A phenylalanine on a strand of the target, a lipocalin-like domain-containing protein from Vibrionales, lies among tyrosine, isoleucine and valine side chains at the site where a nanobody binder is modelled. Nothing here has been assayed: the structures and all effects on binding are computed predictions.

The target sequence is: MIDRNELAGTRWHCKTIKTGFMTQAFQPYQSLYERMTFTFQSDDTFMITESVKIEGKDGQVSKLEHHSSGRYSLKDGELSISIVDYSPTTETSDPVINQEYSSYEGLNVDYSAIVTEDSLYLFNKNRFEIFNWVCFKVQK

The starting nanobody is: QVQLQESGGGLVQAGGSLRLSCVASGRIDDSYLMVWFRQAPGKERKFVAAIVRDYTAYAESVKGRFTISRDNAKNTVHLQMNSLKPEDTAVYYCHSVDTETLEEYWGKGTQVTVSS

Computed backbone of the complex, before any changes:
């Protein structure tokens, strides 16, 4: 018998909660705008599609988009994800920025999580993910 | 628009307690996510505790010592901090997200200093 967690089979549109950090890679830029779709495919697999808009101080906008996937667990309000595969679909011309996202491959990220019927809130426990997320369930 | 004002910070001896309050100028209801963050000198702003409706979450470093609560009638969120340690020294920020509009609001912060 396999216990099914609250996230299995669900999909969420997520927006970052601005926590005020710009990593060193982003210091040359004016703003960062991120959206993520988090899909929990099964009891222990997930996929993320993330879209990033990065505005330079000259007003030029660059885009980065990727799909990432791996394994997850949810226990006692703790969400842990292990990113196994990172697949960019759009990259910027700045290799430092591109590396900031491609370095997720092989990372383990831990969140304190609030899971409700229609909302998911993720709070990074170890700071490797610079964003916390507010998510809303995608209706079928 | 919502404006947030923190209060209740101060200087306290290790092992002591403080109660922080965050008062909102506009109506906040159960659809608002309310979060406490803290920032120690030279460090990143870190998650402490969150509440939305009757759901709560805590950073591991504060579980069992801190309690977040909400009083919707007073548009206020509290953080009860017990068994304080010097490493709890930080500016504590109240943060609000209207989960229907995705608008975000920050308070200006309140200093907590825990002496040994």

Residues are numbered sequentially along each chain, without an antibody numbering scheme. That phenylalanine is target F123, and at the start it touches binder L33, V35, F47 and A50. The binder's CDR2 loop lies over target I114 and T116, while CDR3 reaches target K15 and F136.

What happens when the starting design receives Y55R+T99Y? The modelled interface improves. In CDR2, arginine keeps the tyrosine's contact with target I114 and trades T116 for a salt bridge to E6 and a hydrogen bond to the V115 backbone. In CDR3, Y99 stays on target F136 and reaches D118 in place of Y121. Either change could account for the gain, and both enter the running best.

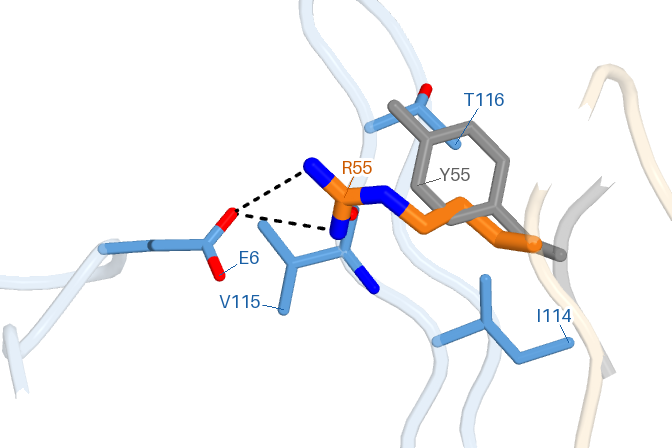
Y55R near target E6, I114, V115 and T116, with the old side chain gray, the new one orange and the target residues blue. In every panel, a dashed line is a polar contact in that particular model; only those that persist from model to model count as bonds in the text.

How does L102I+E104V fare in CDR3? The pair is predicted to be harmful and is dropped. Binder I102 still touches target K15 but loses the backbone hydrogen bond to it and the contact with F136. Binder V104 rests against target I17 and K18, without glutamate's salt bridge to K15 or its bond to the K18 backbone. Nonpolar contact seems a poor replacement for these links.

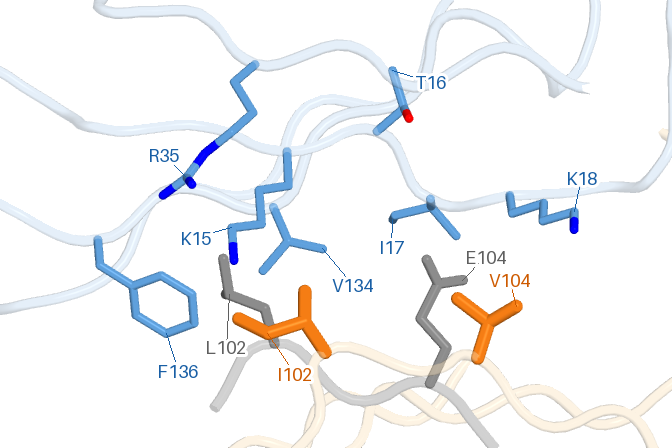
L102I+E104V beside target K15, I17, K18 and F136.

What does V97N, also in CDR3, do? It is predicted to be helpful and is kept. Asparagine is polar and close to valine in size, and both touch target V134, so the local contacts do not explain the gain. Elsewhere, binder F37 meets target I17 as binder E104 leaves it, and binder F47 gains a backbone hydrogen bond with target F128.

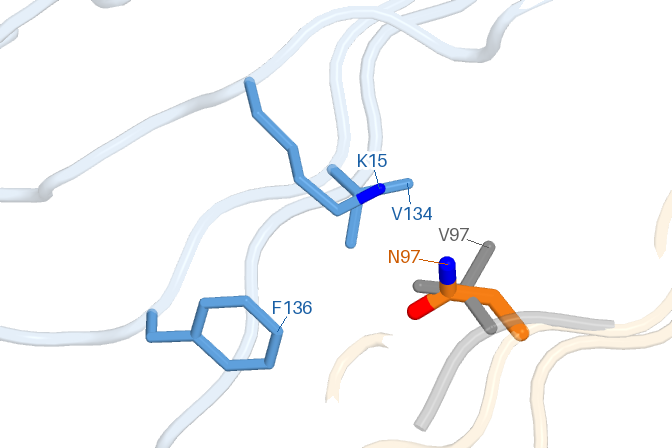
V97N with target K15, V134 and F136.

What follows from E104P? The modelled interface deteriorates sharply, so glutamate stays. Proline touches target I17, but the salt bridge to K15 and the hydrogen bond to the K18 backbone disappear, and the binder shifts on the target. Proline has neither a charge nor a backbone NH, and its rigid ring may also bend this end of CDR3.

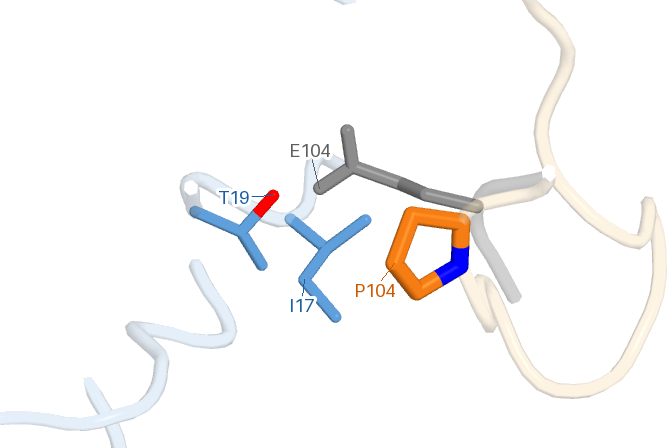
E104P near target I17 and T19, with the old binder laid onto the new pose.

How does the design respond to A50E+N97L, in CDR2 and CDR3? This is predicted to be very harmful, and neither substitution is retained. Binder A50 had touched target F123, and binder N97 target V134, but the variant cannot be placed reliably. Burying a carboxylate against an aromatic ring is a plausible cost, though this trial cannot separate the two changes.

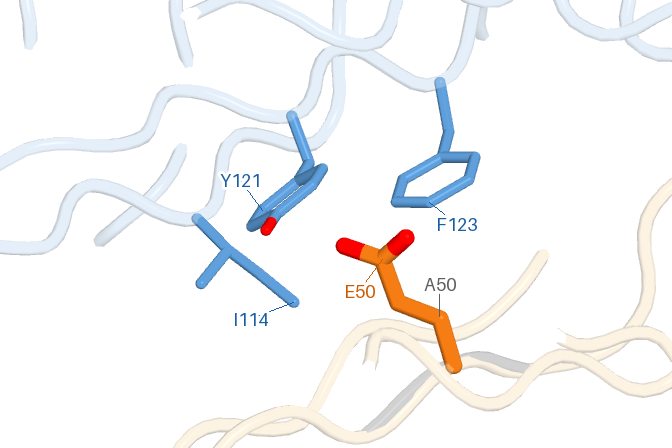
A50E by target I114, Y121 and F123, with the variant laid onto the earlier pose.

What about R53Q+E100P+L102T? The modelled interface improves, and all three join the running best. In CDR2, Q53 touches target T116, where arginine had no steady partner. In CDR3, T102 keeps leucine's contacts with target K15 and F136 and hydrogen bonds to K15 through both backbone and side chain, although binder E104 loses its salt bridge to that lysine. Binder position 100 has no lasting contact before or after. Threonine's hydroxyl may suit the lysine, but its share of the gain is unknown.

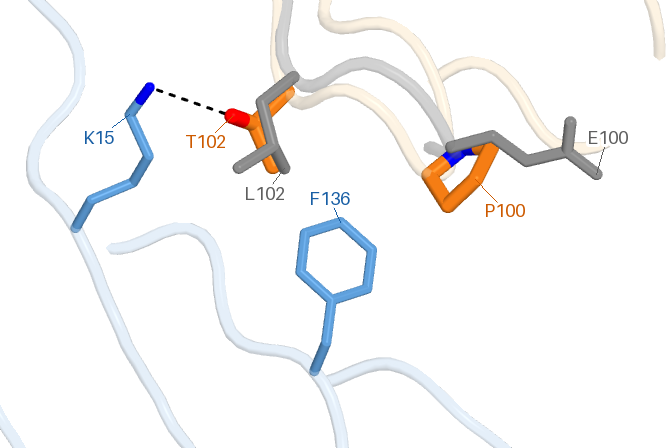
E100P+L102T with target K15 and F136.

What is the effect of L33Y in CDR1? It is predicted to be strongly harmful, and leucine remains. Leucine lies against target Y121 and F123, whereas tyrosine keeps Y121 but exchanges F123 for V134. Binder Y99 also loses target D118. The larger ring apparently cannot fill the space beside the target's phenylalanine as leucine does.

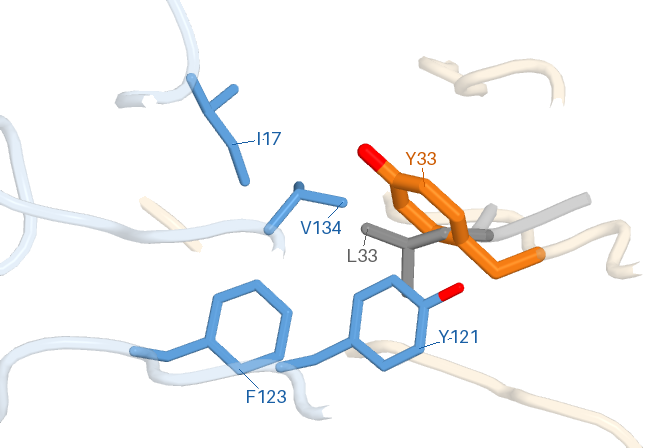
L33Y among target I17, Y121, F123 and V134.

And L33D+T56I? The modelled interface deteriorates, and the pair is set aside. Aspartate hydrogen bonds to target Y121 but lets go of F123, while binder position 56 in CDR2 only grazes target I114 either way. Binder N97 gains a hydrogen bond to target K15, but binder T102 loses its bonds there. The recurring loss of target F123 suggests that this contact matters.

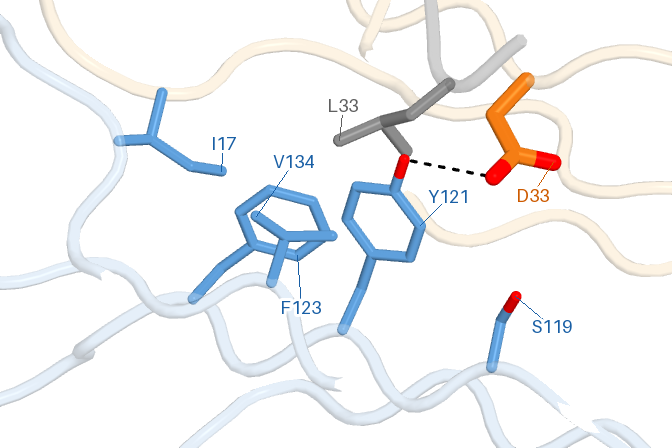
L33D with target S119, Y121, F123 and V134.

What comes of A50I+R55P in CDR2? The combination is predicted to be severely harmful and is discarded. No dependable pose emerges, so only the old contacts offer clues. Isoleucine may crowd target F123 where alanine fitted, and proline could hardly reproduce arginine's reach across target I114, V115 and T116 or its hydrogen bond.

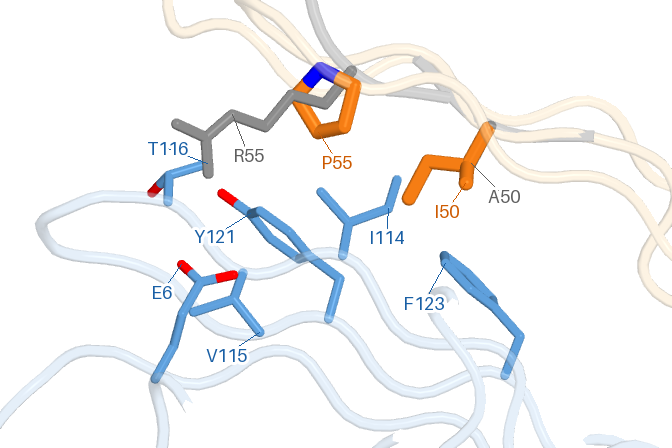
A50I+R55P laid onto the earlier pose, near target E6, I114, V115 and F123.

How does V52A+Q53L, in the same loop, turn out? The modelled interface deteriorates greatly, leaving the running best unchanged. Alanine retains target Y121 but loses valine's contact with I114, while leucine touches target T116 as glutamine did. The binder shifts and CDR3 contacts fall away, perhaps because the smaller alanine leaves a gap.

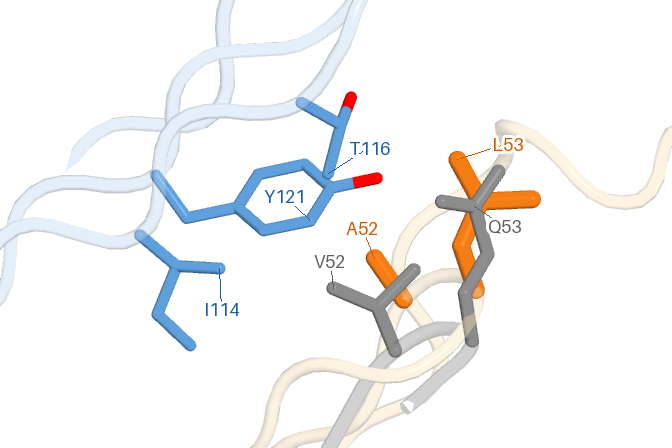
V52A+Q53L against target I114, Y121 and T116.

What does Y32W+A50P bring? It is predicted to be helpful, and both substitutions are carried forward. Proline keeps alanine's contact with target F123 and adds I114, while binder F47 gains target S112. Position 32 in CDR1 has no consistent target contact with either ring. The compact, nonpolar proline is the likelier contributor, although it is not tested alone.

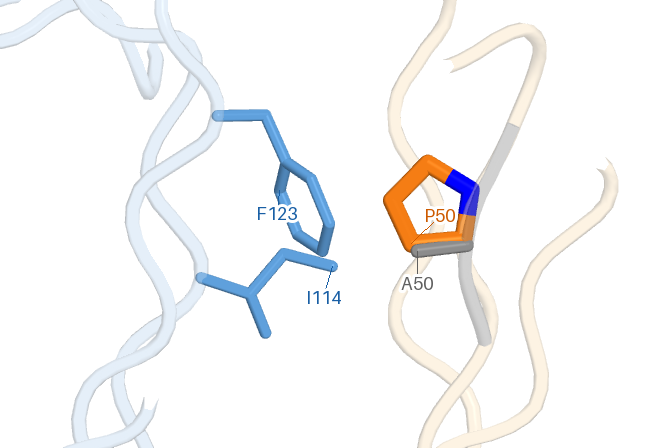
A50P beside target I114 and F123.

Where does L33N+H95K lead? The modelled interface deteriorates badly, and the pair is rejected. Binder L33 had rested on target Y121 and F123, and H95 in CDR3 on target I17, but now no convincing pose is found. An amide and a charged amine probably suit these largely nonpolar surfaces poorly, and either could be responsible.

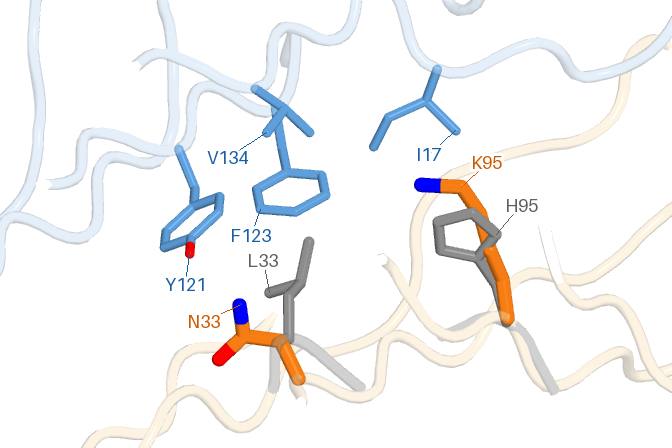
L33N+H95K laid onto the earlier pose, with target I17, Y121, F123 and V134.

What happens with P50R alone? It is predicted to be highly harmful, so proline stays. The snug contact with target I114 and F123 gives way to a complex with no reliable arrangement. Arginine is both long and charged, and the earlier variant carrying isoleucine here hints that size by itself may be a problem.

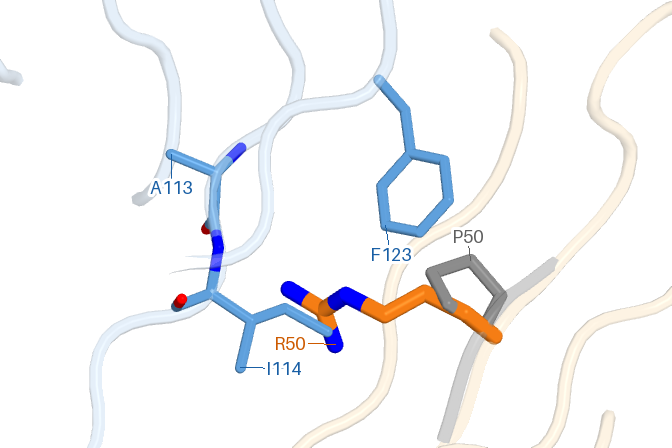
P50R laid onto the earlier pose, by target A113, I114 and F123.

How does L33T+P50Q+P100L, spread over all three CDRs, compare? The modelled interface deteriorates steeply, and none of these is kept. Again the binder cannot be placed with confidence. Binder P100 had only brushed target F136, whereas binder L33 and P50 both lay against target F123, so their polar replacements are the stronger suspects.

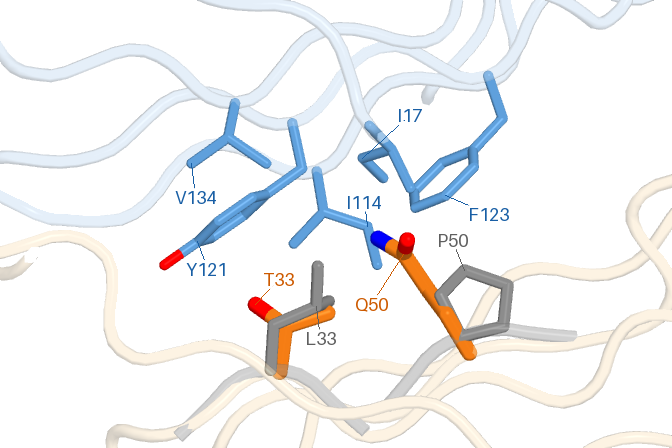
L33T+P50Q laid onto the earlier pose, near target I114, Y121 and F123.

What does Q53L do by itself? It is predicted to be harmless but brings no clear gain, so glutamine remains. Both side chains touch target T116. This points to V52A as the likely cause of the decline with V52A+Q53L, although the running best has changed since that trial.

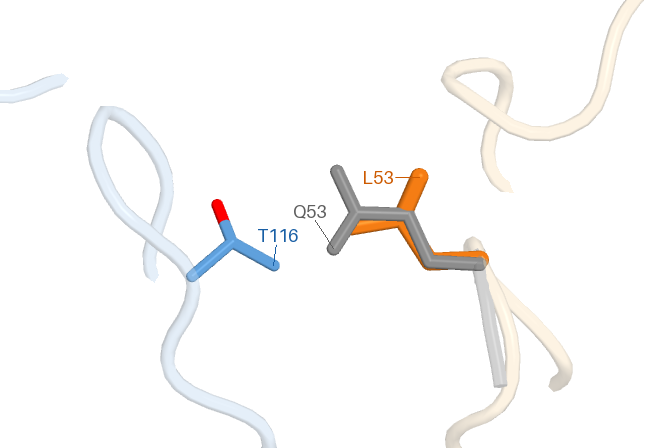
Q53L next to target T116.

What is the result of Q53R+N97L+Y99W? The modelled interface deteriorates, and the running best stands. Arginine loses target T116, and leucine keeps target V134. Tryptophan spreads over target D118, S119, C135 and F136 but lacks tyrosine's hydrogen bond to D118, so broader contact need not mean a better design. A pose survives with N97L here, which makes A50E the likelier reason that A50E+N97L had none.

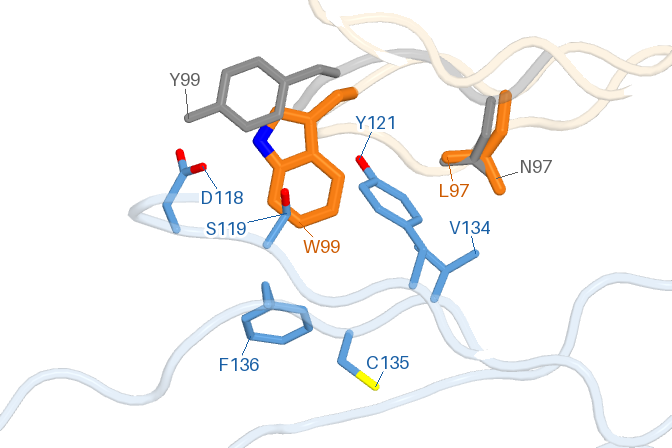
N97L+Y99W with target D118, S119, V134, C135 and F136.

How does N97W fare? It is predicted to be harmful and is not adopted. Tryptophan keeps target V134 and adds Y121, but the binder's Y99 loses its hydrogen bond to target D118, its T102 a bond to target K15, and its E104 the contact with target I17. The bulky ring may push its CDR3 neighbours out of place.

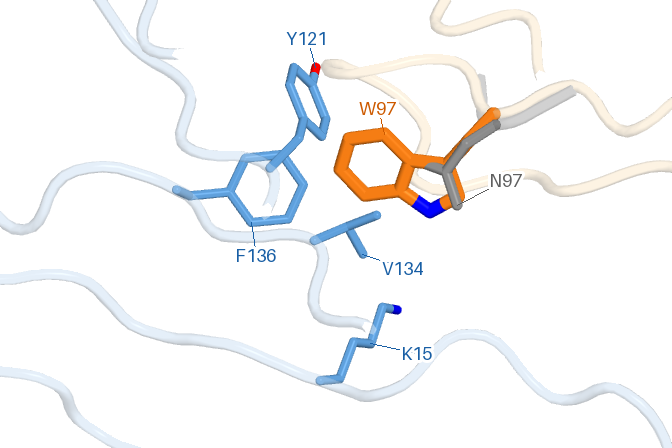
N97W among target K15, Y121, V134 and F136.

The best design overall carries Y32W+A50P+R53Q+Y55R+V97N+T99Y+E100P+L102T. Its modelled interface is much improved over the start and is predicted with confidence.

Its sequence is: QVQLQESGGGLVQAGGSLRLSCVASGRIDDSWLMVWFRQAPGKERKFVAPIVQDRTAYAESVKGRFTISRDNAKNTVHLQMNSLKPEDTAVYYCHSNDYPTTEEYWGKGTQVTVSS

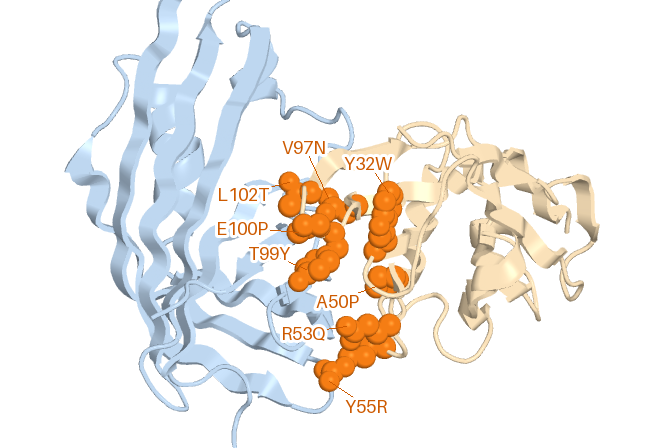
The whole final complex, with the target pale blue, the binder pale orange and side chains that differ from the start as orange spheres.

Against this target, the predictions favor a closely fitted nonpolar centre over I114, Y121 and F123. The binder supplies it with leucine at 33, a compact proline or alanine at 50 and valine at 52, alongside the untested V35 and F47. Around that centre, the favored designs use polar binder side chains: R55 toward target E6 and the V115 backbone, Y99 toward target D118, T102 toward target K15 and E104 toward the target's K18 backbone. The first three arrive with other substitutions, so their individual worth is uncertain. Binder position 97 does best with the modestly sized asparagine, while 53 accepts glutamine or leucine. The predictions argue against large or charged residues at binder position 50, polar or bulkier replacements at 33, tryptophan at 97, proline at 104 and, probably, a smaller side chain at 52.